# A helical minibinder at the active site of thioredoxin

The target is a thioredoxin from a cartilaginous fish (Chondrichthyes): MVVRHVEDAKQLTTLLSQTEQLVVVMYSAEWCTNCRMIRPHYYNLSEQMGNVVFVEVDVDDAESMARSAGITCMPTFHFFKRSAKMGEFSGTKRDKLERLLDELQ

The starting binder has 76 residues: DEEEEEFTKEEMRFAQKIEREIYKEYKAKKGNLNEEALLELFRKYSSKFSDSEEFENFEERLERFFKRFFEIFLNQ

A model of the two together, with the target as the first chain:
Amino acid sequence: MVVRHVEDAKQLTTLLSQTEQLVVVMYSAEWCTNCRMIRPHYYNLSEQMGNVVFVEVDVDDAESMARSAGITCMPTFHFFKRSAKMGEFSGTKRDKLERLLDELQ
Amino acid sequence: DEEEEEFTKEEMRFAQKIEREIYKEYKAKKGNLNEEALLELFRKYSSKFSDSEEFENFEERLERFFKRFFEIFLNQ
Repeated sequence: MVVRHVEDAKQLTTLLSQTEQLVVVMYSAEWCTNCRMIRPHYYNLSEQMGNVVFVEVDVDDAESMARSAGITCMPTFHFFKRSAKMGEFSGTKRDKLERLLDELQ
Repeated sequence: DEEEEEFTKEEMRFAQKIEREIYKEYKAKKGNLNEEALLELFRKYSSKFSDSEEFENFEERLERFFKRFFEIFLNQ
């Protein structure tokens, strides 16, 4: 399982329209230390949970998208199912990320 | 009270403003900044953005955050 990189809102909308499974989106940046801390765990989960689609958005590559999504700190995770946003959280708590993935998938 | 009690969301927003500016200067210098120079940038941007008393016991935690940042970018 490979984390997908999305560069604009159209790419995300297209992905969501084609996906029946849970989609989790991590907003991150190269300069973000907390993002670097959790990214290995995020990628590991993407390999373990084949029924969840994992996405990463670099906010510096997708500034308009991140602004429209209301991203004020990172990492921030948004959860979608059937194109509807089902949840979100910000921070690096691995157990909270895992719990939301389990609850929403 | 959570495992991330080092920073509230407001504290994290503040820290990340500093982190982004330091990264911009680091990239502009093509990574040609040593630890002393990076600490100077931290102090510059921390002072520039720190006009609030709500940060009074924050400085030690913020410095620890930026030492991790420097470790990542200096040590690969």

The site surrounds the target's redox-active Cys32. It comprises loop residues Glu30, Trp31, Cys32, Asp60, Thr72, Cys73, Met74, Thr92 and Lys93, and helical residues Thr33, Asn34, Arg36 and Met37. The binder meets it with helices 1 and 3. Every structure and outcome here is a computed prediction, untested by experiment.

All mutations are in the binder. Each variant is built on and compared with the running best, initially the starting design.

## Helix 1 along Trp31 and Thr33

With p.Glu3Asp/p.Arg13Glu/p.Gln16Ala/p.Glu19Leu, predicted affinity falls sharply, and the binder cannot be placed reliably. In the starting design, Gln16 lies against the target's Trp31, Cys73 and Met74 and hydrogen-bonds to the Met74 backbone, while Glu19 bonds to the target's Thr33 and its backbone. Alanine and leucine side chains cannot make these bonds, a likely cause, although Arg13, beside the target's Thr72, also reverses charge.

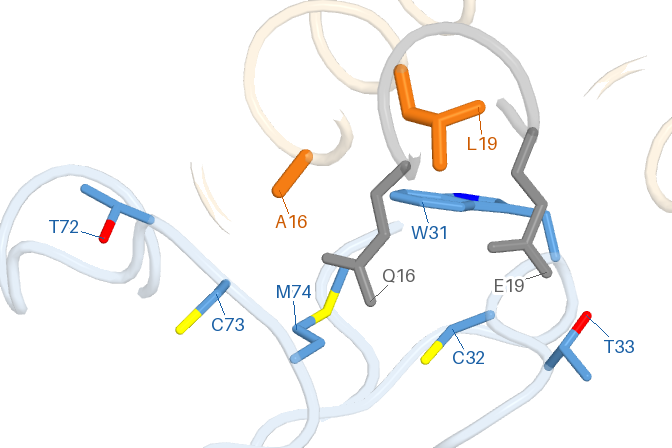
Mutations p.Gln16Ala/p.Glu19Leu near the target's Trp31, Thr33 and Met74, with old side chains gray, new ones orange and target residues blue. Here and below, any dashes link polar atoms that lie close in one sampled model; some don't hold up in repeat predictions, and the text doesn't count them.

The variant p.Glu4Asp/p.Glu19Arg/p.Tyr23Ala also brings a steep fall in predicted affinity, with no dependable binding mode. Arginine puts a hydrogen-bond donor where Glu19 offers an acceptor. Alanine removes both the Tyr23 ring, which rests on the target's Trp31, and its hydroxyl, which bonds to the target's Glu30.

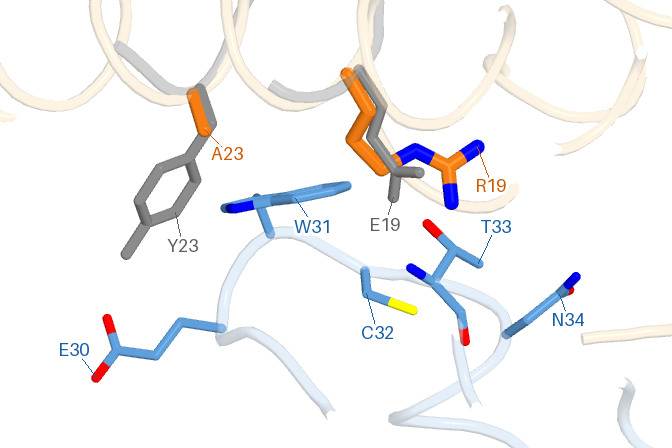
Mutations p.Glu19Arg/p.Tyr23Ala, overlaid on the earlier pose, near the target's Glu30, Trp31 and Thr33.

Predicted affinity falls for p.Glu2Asp/p.Glu19Thr/p.Phe65Leu/p.Ile72Arg, and the placement is again uncertain. Threonine is polar but probably too short to replace Glu19. The new arginine may also be repelled by the target's Arg36, which Ile72 contacts. The starting design remains the running best.

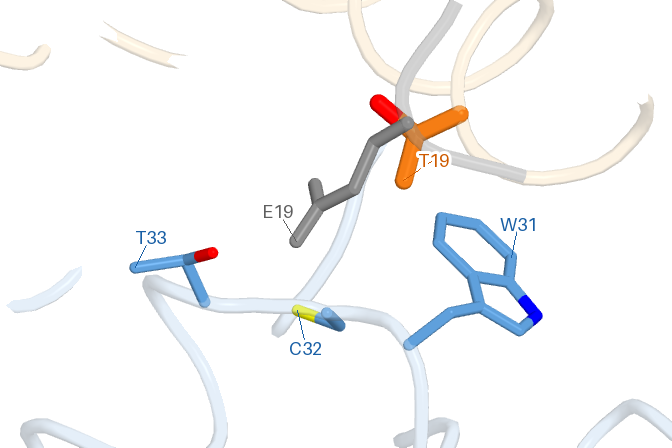
Mutation p.Glu19Thr beside the target's Trp31, Cys32 and Thr33.

## The flanks of the site

For p.Lys9Glu/p.Arg20Lys/p.Phe73Leu, predicted affinity rises, making this the running best. Glu9 reaches the target's Cys73, whereas lysine only grazes its Ser90. Lys20 still leans on the target's Trp31 but lacks the arginine's salt bridges to Asp60 and Glu63, and Leu73 gives up the contact with the target's Arg36. Those interactions appear dispensable, though the gain cannot be assigned to one mutation.

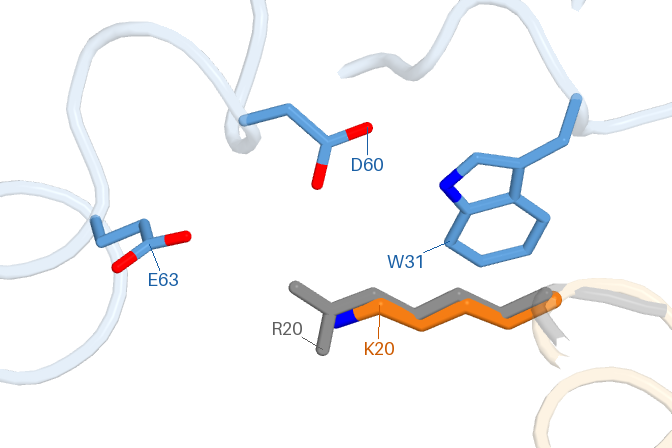
Mutation p.Arg20Lys with the target's Trp31, Asp60 and Glu63.

Adding p.Glu4Leu/p.Glu5Pro/p.Arg13Met/p.Phe65Gln makes predicted affinity rise again, and all four are carried forward. Leu4 settles against the target's Asn34 and Met37, plausibly because a nonpolar side chain suits methionine better than glutamate does. Gln65 stays against the target's Thr33 and adds a hydrogen bond to Asn34, which phenylalanine cannot supply. Met13 keeps the contact with the target's Thr72 without arginine's hydrogen bond, and Pro5 makes no lasting contact.

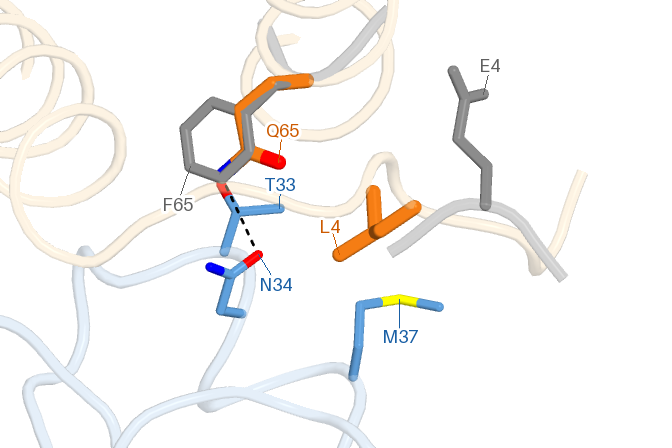
Mutations p.Glu4Leu/p.Phe65Gln, with the old binder overlaid on the new pose, near the target's Thr33, Asn34 and Met37.

The combination p.Glu2Arg/p.Glu6Asp/p.Glu19Ile/p.Tyr23Asn causes a large fall in predicted affinity and leaves the pose unresolved. Isoleucine cannot bond to the target's Thr33, and asparagine has no ring to lay against its Trp31. Shortening Glu6 may also strain a salt bridge to the target's Lys93.

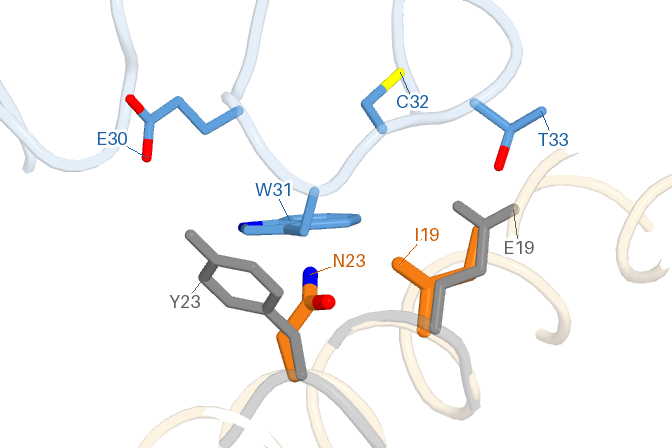
Mutations p.Glu19Ile/p.Tyr23Asn, overlaid on the earlier pose, near the target's Glu30, Trp31 and Thr33.

## Helix 3 and position 69

With p.Lys20Leu/p.Phe69Val, predicted affinity falls far, although the binder still docks. Leu20 retains contact with the target's Trp31. Val69 meets the target's Thr33, Arg36 and Met37, while phenylalanine only brushes Trp31 and Thr33. However, binder Leu4, Arg68 and Ile72 lose their respective contacts with Asn34, Thr33 and Arg36, suggesting that the small valine lets helix 3 shift unfavorably.

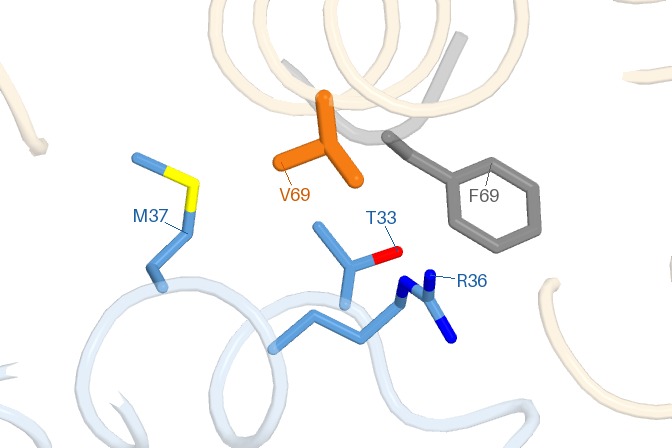
Mutation p.Phe69Val, with the old binder overlaid on the new pose, near the target's Thr33, Arg36 and Met37.

Predicted affinity holds about level for p.Glu2Leu/p.Arg64Lys/p.Phe69Met, which is not adopted. Leu2 and Lys64 have no persistent target contact. Met69 rests on the target's Thr33, while binder Met12 loses touch with its Ser90 and Gly91. Methionine, long and nonpolar, seems a passable substitute for phenylalanine in this setting.

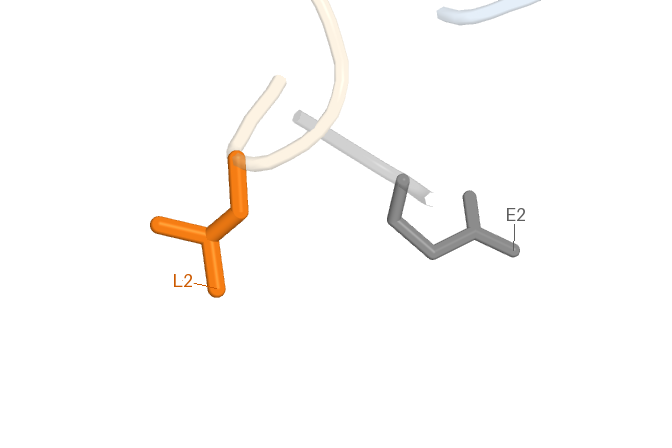
Mutation p.Glu2Leu, with the old binder overlaid on the new pose and no target residue near enough to draw.

The pair p.Glu2Asp/p.Phe69Tyr makes predicted affinity fall. Asp2 skims the target's Met37 just as glutamate does. Tyr69 gains a hydrogen bond to the target's Trp31 backbone, but binder Arg68 loses Thr33. The new bond may not repay the cost of stripping water from the hydroxyl and accommodating it.

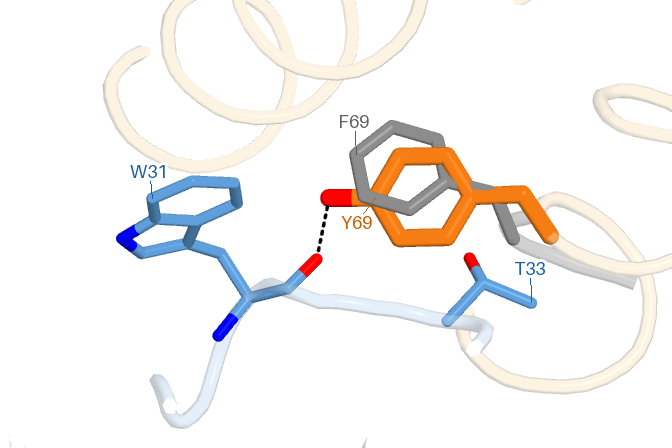
Mutation p.Phe69Tyr beside the target's Trp31 and Thr33.

## Helix 1 from Cys73 to Glu30

For p.Glu2Ile/p.Gln16Arg/p.Glu19Thr/p.Tyr23Phe, predicted affinity falls steeply, and no credible complex emerges. Arginine may be too long to reproduce the Gln16 bond to the target's Met74 backbone, and threonine again shortens position 19. Phenylalanine keeps the ring of Tyr23 but cannot bond to the target's Glu30.

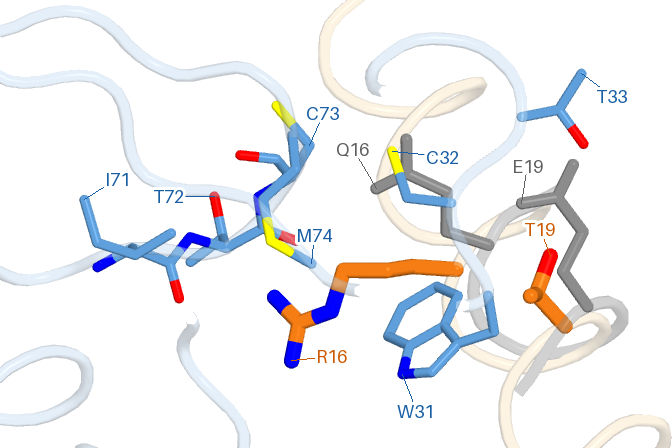
Mutations p.Gln16Arg/p.Glu19Thr, overlaid on the earlier pose, near the target's Trp31, Thr33 and Met74.

A large fall in predicted affinity follows p.Leu4Gln/p.Glu9Trp/p.Tyr23Met, with the binder's position left in doubt. Glutamine makes the contact with the target's Met37 more polar, tryptophan may crowd its Cys73 and Ser90, and methionine forfeits the bond to its Glu30. Keeping binder Gln16 and Glu19 is evidently not enough.

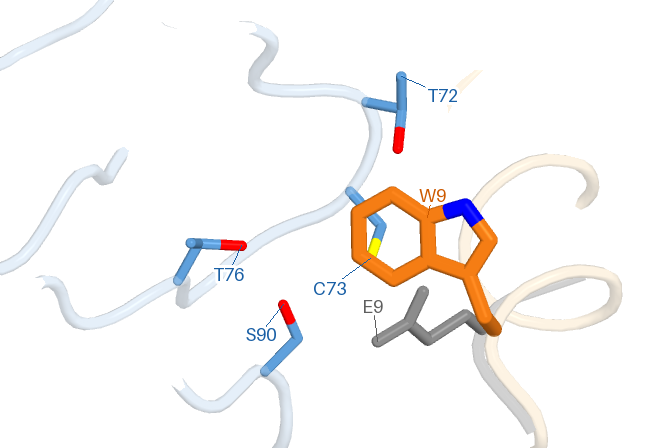
Mutation p.Glu9Trp, overlaid on the earlier pose, near the target's Thr72, Cys73 and Ser90.

Predicted affinity falls heavily with p.Glu19Ala/p.Lys20Glu, which yields no trustworthy pose. Both original side chains lie against the target's Trp31. Alanine removes the hydrogen bond to Thr33, and Glu20 brings negative charge toward the target's acidic Asp60 and Glu63. Either could be responsible.

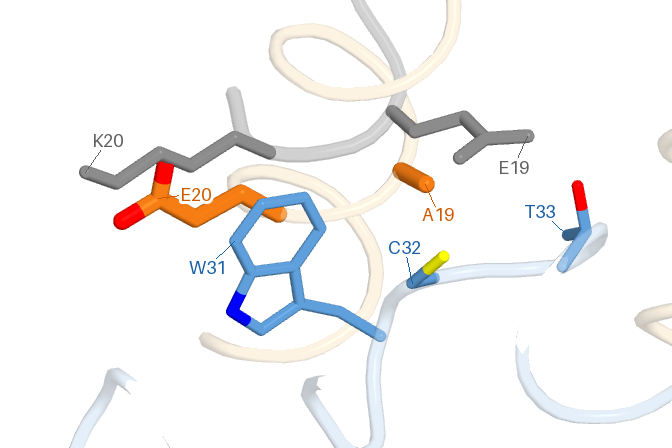
Mutations p.Glu19Ala/p.Lys20Glu near the target's Trp31, Cys32 and Thr33.

With p.Glu6Leu/p.Glu9Lys/p.Met12Gln/p.Lys20Val, predicted affinity again falls sharply and docking is unreliable. Leucine cannot form the salt bridge to the target's Lys93, and valine offers less reach along its Trp31. Glutamine adds polarity where Met12 covers the target's Cys73, Ser90 and Gly91. Lys9 alone is unlikely to explain the lost pose, since the starting design carries it.

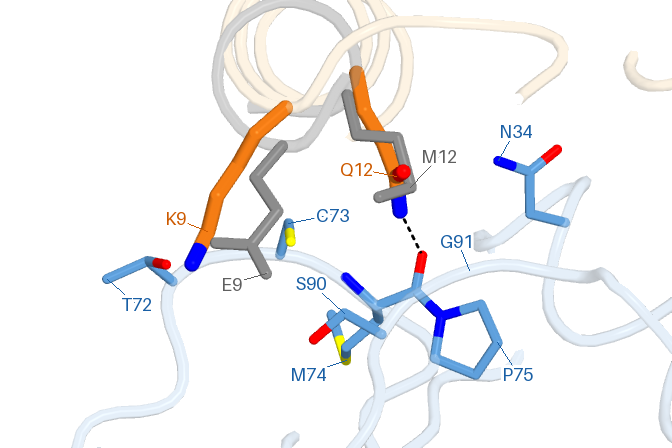
Mutations p.Met12Gln/p.Glu9Lys near the target's Cys73, Ser90 and Gly91.

## The N-terminal loop and the neighboring helices

Predicted affinity rises with p.Glu2Leu/p.Tyr26Trp, and this becomes the running best. Position 2 only grazes the target's Met37 before and after, and position 26 has no regular target contact, so the contacts do not explain the gain. Leu2 also appears in the earlier neutral variant, which hints at an effect of Trp26 within the binder without isolating it.

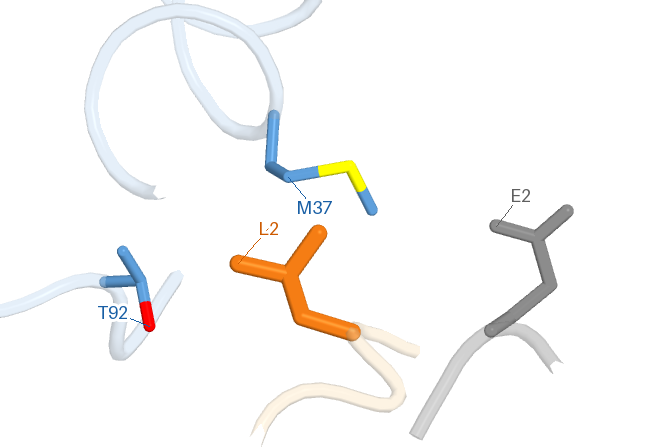
Mutation p.Glu2Leu, with the old binder overlaid on the new pose, near the target's Met37 and Thr92.

The variant p.Glu6Asp/p.Met13Lys/p.Glu19Lys/p.Tyr23Glu shows a steep fall in predicted affinity and no well-defined pose. Lys19 cannot accept hydrogen bonds from the target's Thr33, and Glu23 would face a like charge on its Glu30. These mismatches plausibly outweigh the shorter acid near the target's Lys93 and the new charge beside its Thr72.

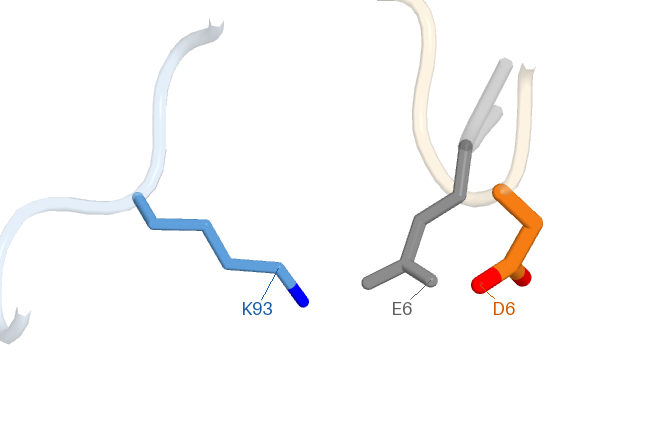
Mutation p.Glu6Asp, overlaid on the earlier pose, with the target's Lys93.

For p.Gln16Leu/p.Glu19Ile/p.Tyr23His/p.Gln65Leu, predicted affinity falls markedly, and the model cannot settle on a placement. The aliphatic replacements cannot keep the hydrogen bonds to the target's Met74, Thr33 and Asn34, and histidine has less reach than tyrosine toward its Glu30. Extra hydrophobic surface appears to be a poor exchange for these directional bonds.

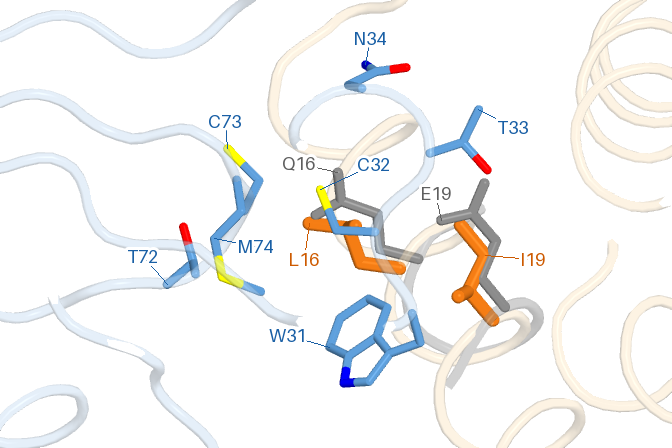
Mutations p.Gln16Leu/p.Glu19Ile, overlaid on the earlier pose, near the target's Trp31, Thr33 and Met74.

The mutations p.Leu4Tyr/p.Glu6Phe/p.Tyr23Asn produce a large fall in predicted affinity, this time with an interpretable pose. Tyr4 keeps the target's Met37 but loses its Thr33 and Asn34. Phe6 leaves the target, ending the salt bridge to Lys93. Asn23 still touches the target's Trp31 but no longer bonds to Glu30. Each loss may contribute.

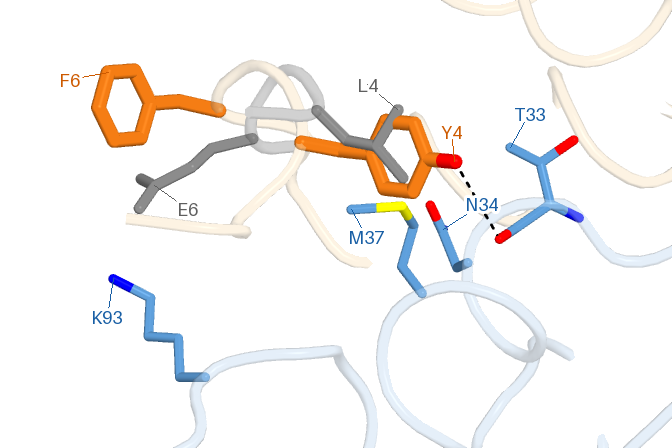
Mutations p.Leu4Tyr/p.Glu6Phe with the target's Thr33, Asn34, Met37 and Lys93.

Predicted affinity also falls far with p.Leu2Ile/p.Leu4Phe/p.Phe69Met. Phe4 meets the target's Thr92 instead of Thr33, Asn34 and Met37. Binder Arg68 loses Thr33 and Met37, and Ile72 loses Thr33, losses that a new salt bridge from binder Lys27 to the target's Glu30 does not offset. Because Met69 is tolerated in an earlier variant, the bulky ring at position 4 is the likelier cause.

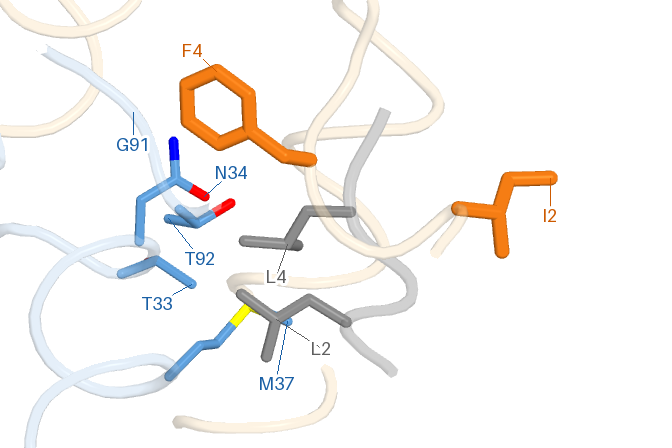
Mutations p.Leu4Phe/p.Leu2Ile near the target's Asn34, Met37 and Thr92.

With p.Asp1Gly/p.Ala15Val/p.Asp51Gly/p.Arg68Ile, predicted affinity rises, and the variant becomes the running best. Ile68 keeps the contact with the target's Thr33 but gives up Met37, while binder Leu4 now also reaches the target's Thr92. The other mutated positions make no sustained target contact. Removing a positive charge near the target's Arg36 may help, but the contacts leave the cause open.

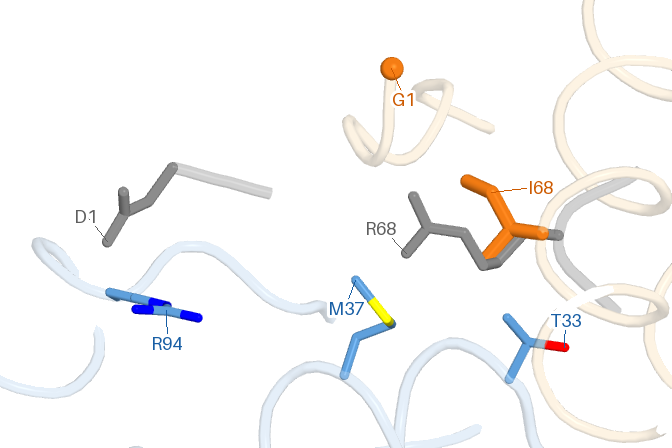
Mutations p.Arg68Ile/p.Asp1Gly with the target's Thr33, Met37 and Arg94.

## The assembled interface

That variant is the best overall, with a confidently modelled interface and predicted affinity far above that of the starting design: GLELPEFTEEEMMFVQKIEKEIYKEWKAKKGNLNEEALLELFRKYSSKFSGSEEFENFEERLERQFKIFFEILLNQ

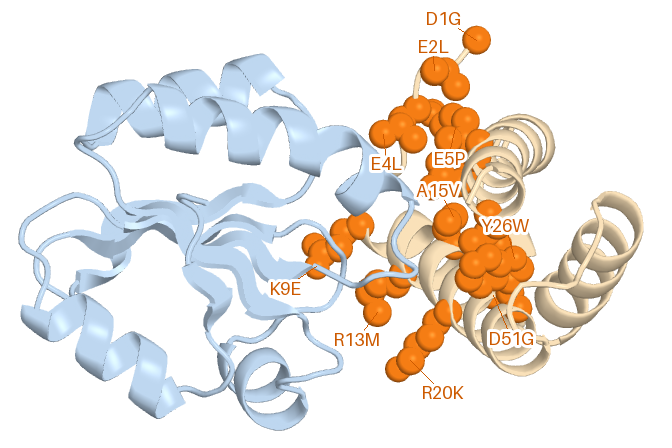
The final complex, with the target pale blue, the binder pale orange and side chains that differ from the start as orange spheres.

The predictions favor a helix that lies along the target's Trp31 and hydrogen-bonds to the polar groups around it. Binder Gln16 offers an amide to the Met74 backbone, Glu19 a carboxylate to Thr33, and Tyr23 a ring to Trp31 and a hydroxyl to Glu30. Lys20 adds a long, basic side chain against Trp31. Every variant altering position 16, 19 or 23 falls in predicted affinity, although none tests a single mutation alone.

Around this core, the predictions favor leucine at binder position 4 against the target's Asn34, Met37 and Thr92, and glutamate at 6 for its Lys93. Binder Glu9, Met12 and Met13 cover the target's Thr72 and Cys73. On helix 3, the favored design has glutamine at 65 for the target's Asn34, isoleucines at 68 and 72 for its Thr33 and Arg36, and phenylalanine at 69.

The same predictions argue against trading the core's hydrogen bonds for hydrophobic bulk, placing acids at binder positions 20 or 23, putting a ring at 4, or using valine or tyrosine at 69. A new contact is best judged together with the neighboring contacts it displaces.